Tuning an antibody Fv against a PaaI family thioesterase

We begin with an antibody Fv that sits across the strands and neighboring loops of a PaaI family thioesterase from Sphingomonadales. Every structure and outcome here is computed, with no measured affinity behind it.

The target, possibly one domain of the full protein, is: MALTPYAQALGIEIDHDEAGEPVLRVDYSNRVAGRPGFLHGGAMSGLMEMAGFAALQAELTRRGESMRLKPVNIQVEFMRGGTEQVTFAKGSVTRAGRRVALVNAEAWQDDRSKPIALAQIKVLLIPAE

The starting design is: VH: EVQLVESGGGLVQPGGSLRLSCAASGFTSFYPRYHWVRQAPGKGLEWVGLINLDQDLIIYDPKFQDRATISADNSKNTAYLQMNSLRAEDTAVYYCARRYTLLTEYWGQGTLVTVSS VL: DIQMTQSPSSLSASVGDRVTITCRASRDIFKNLNWYQQKPGKAPKVLIYYATRLGEGVPSRFSGSGSGTDYTLTISSLQPEDFATYYCLQERGHKWTFGQGTKVEIK

This is the structural model for those sequences.
């Protein structure tokens, strides 16, 4: 999946874990800074949304499906302040029906067992033209 | 078995060109990110550039910007480094490296390029 | 561009010694710092990702630490197979910059 120009401008990269699932990362920079010493909450939310889309796109590709993704809803829980360091995010598809998908995402820094944010994302699946 | 194999090295005259290949096998179908790194005899590691197929992105170290071209043919699982206007100081072992996961990176064995008359 | 200064350039040590190698970046690299081991005639092998994360299959005697501009690789008890050259690498912003290397030799 190619990232949008906006995601590229933030320095977001797509990578993957040992199981081959997409994991997004972003370096700390002024473009993602919030309060001094902290990652911006909007940058975390955007990173998790894109991680959710990457996970969903990977699932749809495994099914041989080509869909345009339209976000309907994103709910974010900020667990801890992100600090000035690299941030990772991963989505997980909880349901991918024919018209709607439900995706969770988590973001972390040093310790994945202590995520800095969690998200739930509802996505409308539209056949690609 | 996951493997990277560089090829295309050898003896080249000053002012000449080289085209190196990095053939990948055993990787899953993820979009690959390839780095080219070289090492002159007895010297340290020097980054040449990358191609990141996940993001349609190619970046070079400024030292090589004017005379290096990095490309890839995903259908052949192969990345390429083309360098022109070679000089004696370009004599080195050239490695390719591929990021596979956040915590997994593979390197080839390298291919030697010698630039001399 | 970001410059990396690695020290020392070489050291001699005995099996069992604690070895410390440092890298300093010219500006904050936000823990985008990896450590590599290279033996003669071989390609580099990654030991540490993201300043502190041990690579798969790497012995636990290797550890990394640091943040901001200052980073450290520690070998807690040097083994015969650890005599090699070590490099740090910064990868902030997709670009790679290696330190100059540290050769660890048997005393």
């Amino acid at each position: 999946m190619a990232l949008t120009p906006y995601a590229q401008a933030l320095g977001i990269e797509i990578d993957h874990d040992e199981a081959g699932e997409p994991v997004l990362r972003v370096d700390y920079s002024n473009r993602v800074a919030g309060r001094p010493g902290f990652l911006h909450g909007g940058a975390m939310s955007g990173l998790m949304e894109m991680a959710g889309f990457a996970a969903l796109q990977a699932e749809l590709t495994r099914r041989g499906e080509s869909m345009r993704l339209k976000p309907v809803n994103i709910q974010v829980e900020f667990m801890r302040g992100g600090t000035e360091q690299v941030t990772f995010a991963k989505g997980s598809v909880t349901r991918a029906g024919r018209r709607v998908a439900l995706v969770n995402a988590e973001a972390w820094q040093d310790d994945r067992s202590k995520p800095i944010a969690l998200a739930q994302i509802k996505v409308l699946l539209i056949p690609a033209e | 078995e996951v493997q990277l194999v560089e090829s295309g090295g050898g003896l080249v005259q000053p002012g000449g060109s080289l085209r190196l290949s990095c053939a990948a096998s055993g990787f899953t179908s993820f979009y690959p990110r390839y780095h080219w790194v070289r090492q002159a005899p007895g010297k340290g590691l020097e980054w040449v550039g990358l191609i990141n197929l996940d993001q349609d992105l190619i970046i070079y170290d400024p030292k090589f910007q004017d005379r290096a071209t990095i490309s890839a043919d995903n259908s052949k699982n192969t990345a390429y480094l083309q360098m022109n206007s070679l000089r004696a100081e370009d004599t080195a072992v050239y490695y390719c490296a591929r990021r596979y996961t956040l915590l997994t990176e593979y390197w080839g064995q390298g291919t030697l390029v010698t630039v001399s008359s | 561009d970001i410059q990396m200064t690695q020290s020392p350039s070489s050291l001699s040590a005995s099996v069992g010694d604690r070895v410390t190698i440092t890298c300093r970046a010219s500006r904050d690299i936000f823990k985008n710092l990896n450590w590599y081991q290279q033996k003669p005639g071989k390609a580099p092998k990654v030991l540490i990702y993201y300043a502190t994360r041990l690579g798969e299959g790497v012995p636990s005697r290797f550890s990394g630490s640091g943040s901001g501009t200052d980073y450290t690789l520690t070998i807690s008890s040097l083994q015969p197979e650890d005599f090699a050259t070590y490099y740090c690498l910064q990868e902030r912003g997709h670009k790679w910059t290696f330190g100059q290397g540290t050769k660890v030799e048997i005393k």

Numbering runs sequentially along each chain, without an antibody numbering scheme. The heavy chain faces an acidic stretch of the target, from Glu13 to Glu18. There, heavy-chain Arg33 forms a salt bridge with target Glu13, and heavy-chain Leu102 rests against target Asp15, Val23 and Phe88. The light chain covers target Arg25 and the loops around target Tyr28 and Glu84. In each round, a script mutates the best design so far, and we compare the result with that design.

1. The first mutation is light-chain Phe30Tyr, in CDR-L1. The phenylalanine lies against target Tyr28, Glu84 and Gln85, and shares a backbone hydrogen bond with target Val86. The variant underperforms in silico, so we keep the starting design. No reliable bound arrangement emerges, which leaves us without contacts to explain the cost of one added hydroxyl.

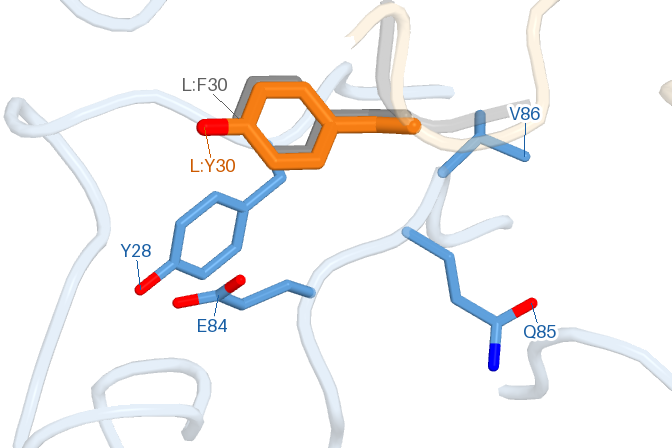
Light-chain Phe30Tyr beside target Tyr28, Glu84, Gln85 and Val86, with the old side chain gray, the new one orange and target residues blue. Only one of the repeated predictions is pictured each time, with dashes for its possible hydrogen bonds; a bond that most other predictions lack is treated as absent in the text.

2. Next comes heavy-chain Pro32Gly, in CDR-H1, where the proline makes no lasting contact with the target. This design is expected to be a stronger binder, and we carry it forward. The glycine makes no lasting contact either, but light-chain Arg92 gains a hydrogen bond to the backbone of target Tyr28. The effect is probably indirect: a more flexible loop may let the Fv settle differently.

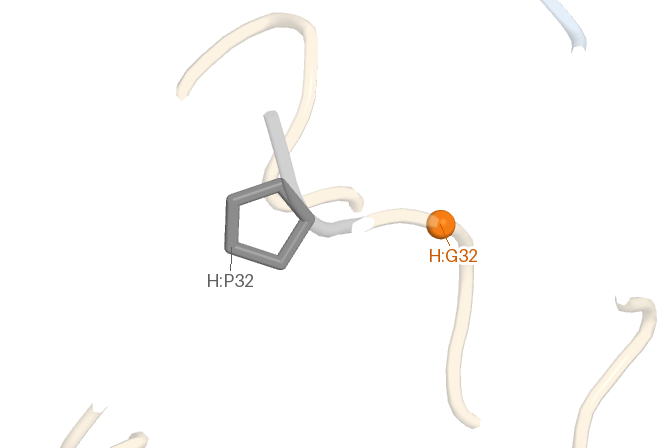
Heavy-chain Pro32Gly, with no target residue near enough to be drawn.

3. This round combines heavy-chain Leu102Lys/light-chain Gly93Tyr. The leucine, in CDR-H3, touches target Asp15, Val23 and Phe88, while the glycine, in CDR-L3, hydrogen-bonds through its backbone to target Asp27. The pair underperforms badly in silico and is dropped. The Fv can no longer be placed with confidence. A charge may be unwelcome on that hydrophobic patch, or a ring may not fit where glycine did, and we cannot separate the two.

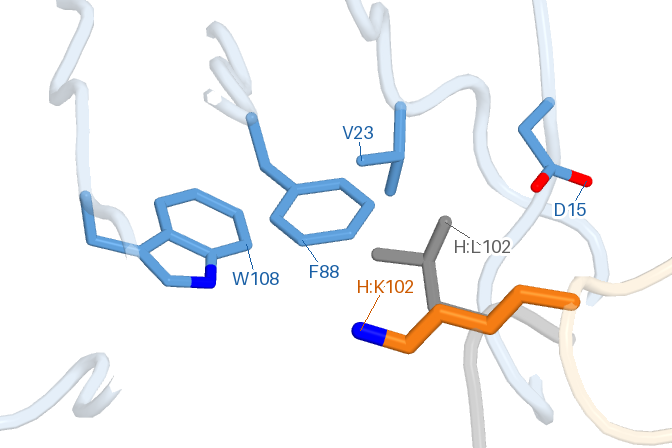
Heavy-chain Leu102Lys with target Asp15, Val23, Phe88 and Trp108.

4. Now consider heavy-chain Arg33Leu/Asp54Thr. The arginine, in CDR-H1, forms salt bridges with target Glu13 and Asp15, though it also lies near the positive target Arg25. The aspartate, in CDR-H2, only grazes target Met1, Ile14 and His16. The prediction is a much weaker binder, and neither mutation stays. There is no dependable complex to inspect. Losing the salt bridges is a plausible cause, although the threonine may contribute.

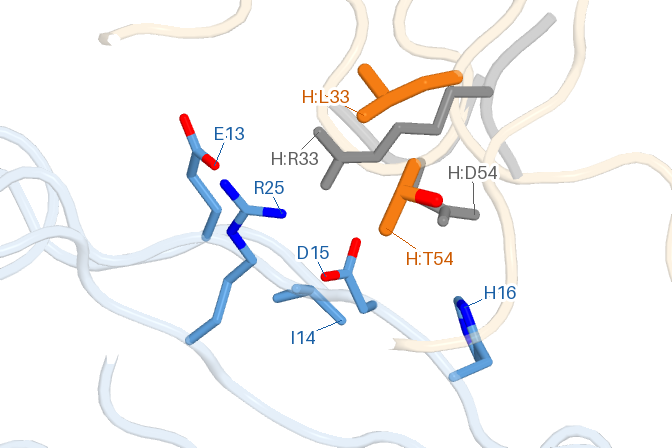
Heavy-chain Arg33Leu/Asp54Thr with target Glu13, Ile14, Asp15, His16 and Arg25.

5. Here we have heavy-chain Leu102Tyr/light-chain Lys31Phe. The leucine sits on target Asp15, Val23 and Phe88, and the lysine, in CDR-L1, leans on target Gln85. In silico, this underperforms the best design so far, and we set it aside. The tyrosine keeps the leucine's partners and adds a backbone hydrogen bond with target His16, while the phenylalanine reaches target Glu84 and Gln85. However, heavy-chain Thr104 loses its hydrogen bond to target Glu18. The bulkier rings may shift CDR-H3, but the contacts alone do not settle it.

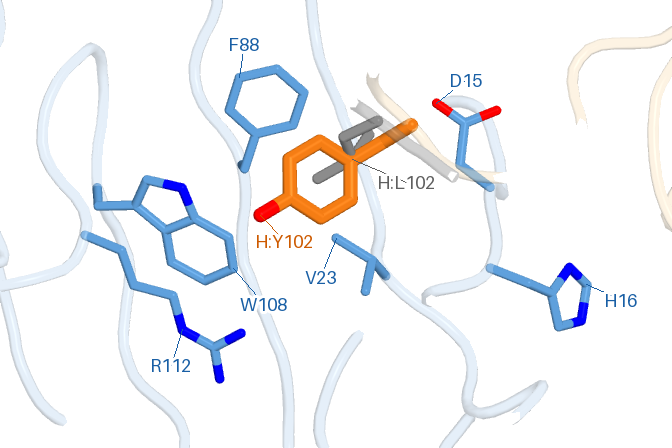
Heavy-chain Leu102Tyr among target Asp15, His16, Val23, Phe88, Trp108 and Arg112.

6. We turn to heavy-chain Thr104Val/light-chain Asp28Trp. The threonine, in CDR-H3, hydrogen-bonds to target Glu18, and the aspartate, in CDR-L1, sits near the like charge of target Glu84. The result is expected to be a far weaker binder, so it is discarded. Its position on the target is uncertain. Valine has threonine's shape but lacks the hydroxyl for that bond, and tryptophan removes a repulsion at the price of considerable bulk. Either could be responsible.

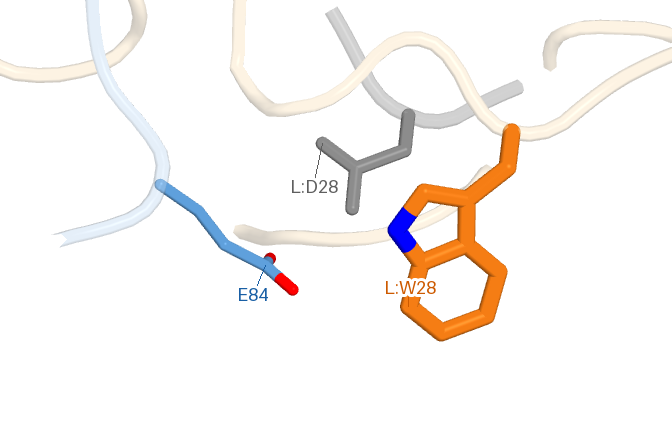
Light-chain Asp28Trp next to target Glu84.

7. The next mutation is heavy-chain Tyr100Arg, in CDR-H3, where the tyrosine just brushes target His16. Arginine underperforms in silico, and the tyrosine remains. The new side chain does lie against target His16, but heavy-chain Arg33 loses its salt bridge to target Glu13, and light-chain Lys31 leaves target Gln85. Even near an acidic surface, an added positive residue can apparently disturb more than it gains.

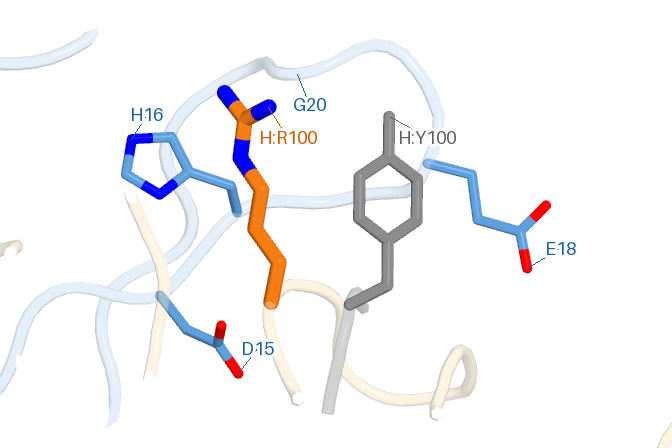
Heavy-chain Tyr100Arg with target Asp15, His16, Glu18 and Gly20.

8. That position changes again in heavy-chain Tyr100Phe/light-chain Arg53Asn. Both old residues make only glancing contact, the tyrosine with target His16 and the arginine, in CDR-L2, with target Asp110. This pair outperforms in silico, and both mutations join the best design so far. The phenylalanine settles against target Asp17 and Glu18, and the asparagine hydrogen-bonds to the backbone of target Asp110. Nearby, heavy-chain Tyr31 reaches target Gly20, heavy-chain Thr101 trades packing against target Glu18 for Asp15, and heavy-chain Thr104 gives up its bond to target Glu18. Two loose contacts becoming firmer probably helps, though neither mutation can take the credit alone.

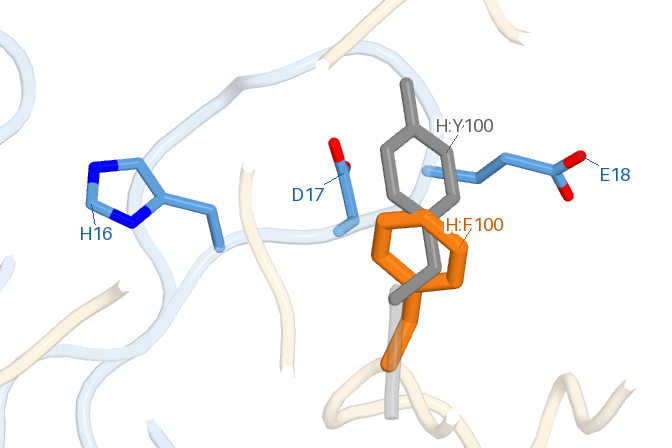
Heavy-chain Tyr100Phe with target His16, Asp17 and Glu18.

9. From there we make heavy-chain Asp54Glu/Phe100Val. The aspartate now hydrogen-bonds to target His16 and presses against both it and the similarly charged target Asp15. The phenylalanine covers target Asp17 and Glu18. A much weaker binder is expected, and we drop the pair. The glutamate keeps only the packing against target His16, the valine scarcely reaches target Asp15 and His16, and heavy-chain Tyr31 and Thr101 lose their contacts with target Gly20 and Val23, respectively. Valine may be too small to replace the ring, though the longer acid could also play a part.

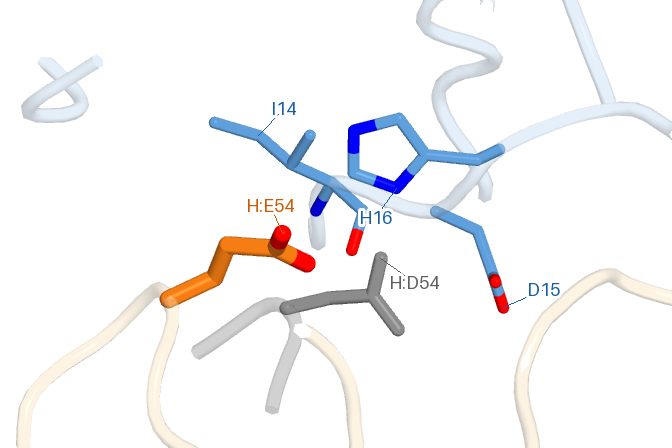
Heavy-chain Asp54Glu with target Ile14, Asp15 and His16.

10. This round pairs heavy-chain Asp54Glu/light-chain Phe30Tyr. The aspartate again starts against target Asp15 and His16, and the phenylalanine against target Tyr28 and Glu84. The combination underperforms in silico and is not kept. Here the glutamate retains the hydrogen bond to target His16, and the tyrosine adds target Gln85 to the ring's partners. But heavy-chain Tyr31 loses target His16 and Gly20, and light-chain Glu56 ends up near the like charge of target Glu18. Those changes elsewhere may outweigh the local gain.

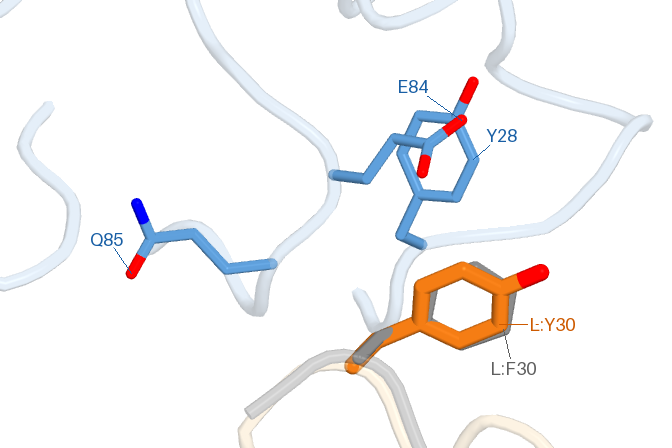
Light-chain Phe30Tyr with target Tyr28, Glu84 and Gln85.

11. Now take heavy-chain Thr104Ile/light-chain Phe30Tyr. At this stage the threonine only skims target Glu18, while the phenylalanine rests on target Tyr28 and Glu84. The design underperforms in silico by a wide margin, and we leave it behind. No trustworthy binding geometry comes out. As in round 6, a hydrophobic residue replaces threonine beside a carboxylate, which suggests that polarity matters there, although both rounds carry a second mutation.

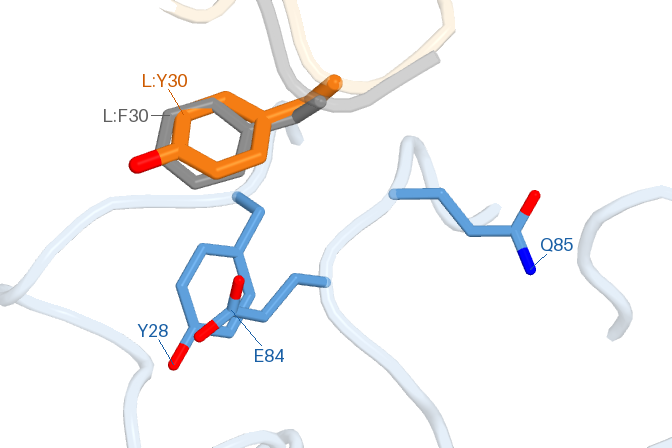
Target Tyr28, Glu84 and Gln85 around light-chain Phe30Tyr.

12. Two tyrosines change in heavy-chain Tyr106Asn/light-chain Tyr50Thr. The first, in CDR-H3, lies against target Glu18 and hydrogen-bonds to it. The second, in CDR-L2, covers target Val86 and Phe88. This variant is expected to be a far weaker binder, so both tyrosines stay. The asparagine has no persistent contact, and the threonine hardly reaches target Val86. The short side chains probably cannot span the gaps that the rings filled, and new contacts elsewhere with target Ile14 and His16 do not appear to compensate.

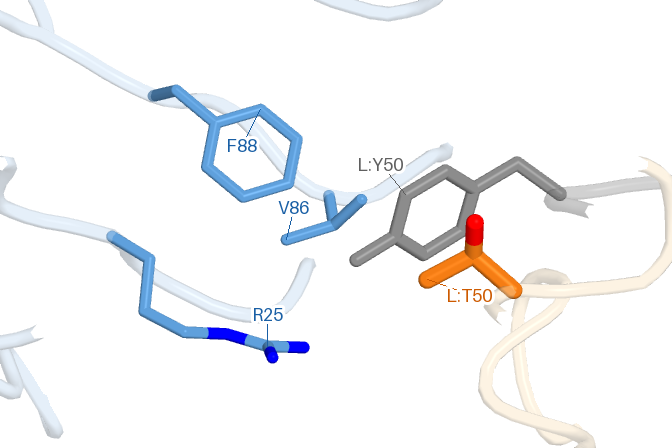
Light-chain Tyr50Thr with target Arg25, Val86 and Phe88.

13. Next is heavy-chain Gln55His/Thr101Tyr. The glutamine, in CDR-H2, touches target Glu13. The threonine, in CDR-H3, hydrogen-bonds to target Asp15 and nestles against it and target Val23. In silico the pair underperforms severely, and the best design so far is unchanged. With no convincing placement of the Fv, we can only infer a reason: tyrosine may be too large for the threonine's space, though the histidine may also matter.

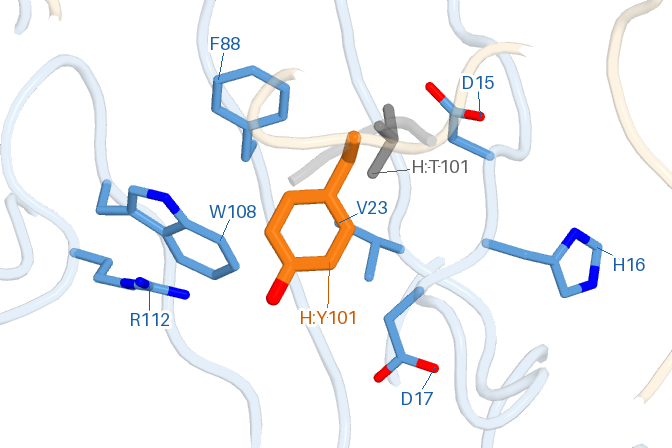
Heavy-chain Thr101Tyr among target Asp15, His16, Asp17, Val23, Phe88, Trp108 and Arg112.

14. We come to heavy-chain Asn52Lys/light-chain Phe30Tyr. The asparagine, in CDR-H2, has no stable partner on the target, and the phenylalanine lies against target Tyr28 and Glu84. The prediction is a stronger binder, and we keep both mutations. The lysine forms a salt bridge with target Asp15 and a hydrogen bond to the backbone of target Ile14. Heavy-chain Asp54 no longer sits close to target Asp15, though it also loses its bond to target His16. The tyrosine simply keeps the same partners. Since it underperformed alone in round 1, the lysine is the likelier source of the gain, but it is never tested by itself.

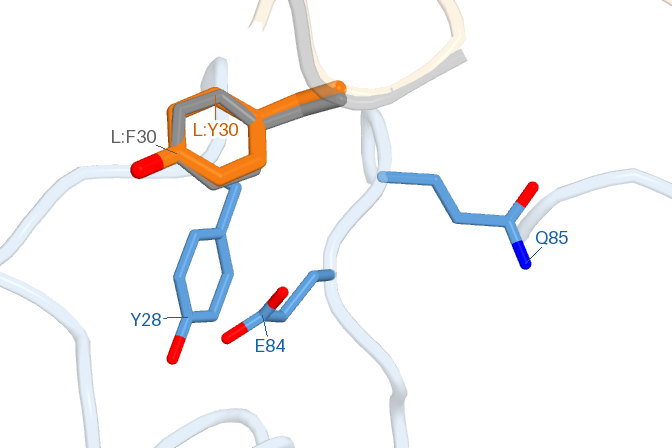
Light-chain Phe30Tyr alongside target Tyr28, Glu84 and Gln85.

The design from round 14 is the best overall. It carries heavy-chain Pro32Gly/Asn52Lys/Tyr100Phe and light-chain Phe30Tyr/Arg53Asn. Its interface is modelled with confidence, and it is expected to be a much stronger binder than the starting design.

Its sequence is: VH: EVQLVESGGGLVQPGGSLRLSCAASGFTSFYGRYHWVRQAPGKGLEWVGLIKLDQDLIIYDPKFQDRATISADNSKNTAYLQMNSLRAEDTAVYYCARRFTLLTEYWGQGTLVTVSS VL: DIQMTQSPSSLSASVGDRVTITCRASRDIYKNLNWYQQKPGKAPKVLIYYATNLGEGVPSRFSGSGSGTDYTLTISSLQPEDFATYYCLQERGHKWTFGQGTKVEIK

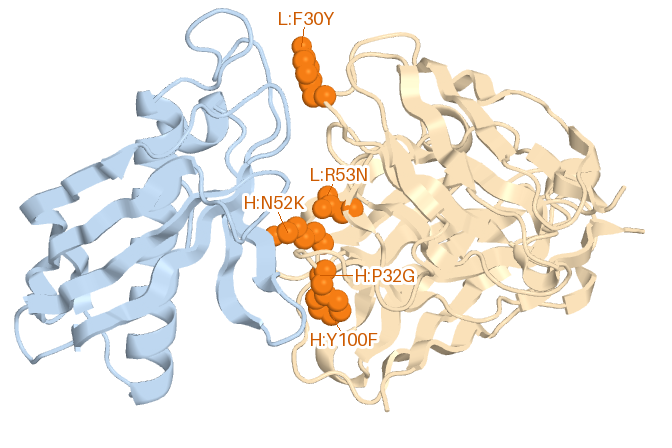
The whole final complex, with the target pale blue, the binder pale orange and the side chains that differ from the start as orange spheres.

So what does this target want? The predictions favor positive side chains that reach its acids directly: heavy-chain Arg33 for target Glu13 and Asp15, and heavy-chain Lys52 for target Asp15. Nearby, they prefer glycine to proline at heavy-chain position 32.

In heavy-chain CDR-H3, they favor a phenyl ring at position 100 against target Asp17 and Glu18, a small hydrogen-bonding residue at 101 for target Asp15, and leucine at 102 on target Val23 and Trp108. Around target Glu18, they favor the hydroxyl-bearing heavy-chain Thr104 and Tyr106. On the light chain, aromatic rings carry much of the contact, with position 30 on target Tyr28 and Glu84 and position 50 on target Val86 and Phe88, while light-chain Gly93 offers its backbone to target Asp27.

The predictions argue against removing the salt bridges, shrinking the contacting rings, crowding the small residues, placing a positive charge at heavy-chain position 100 or 102, or making heavy-chain position 104 hydrophobic. Most of these lessons come from paired mutations, so each is a working hypothesis about its position.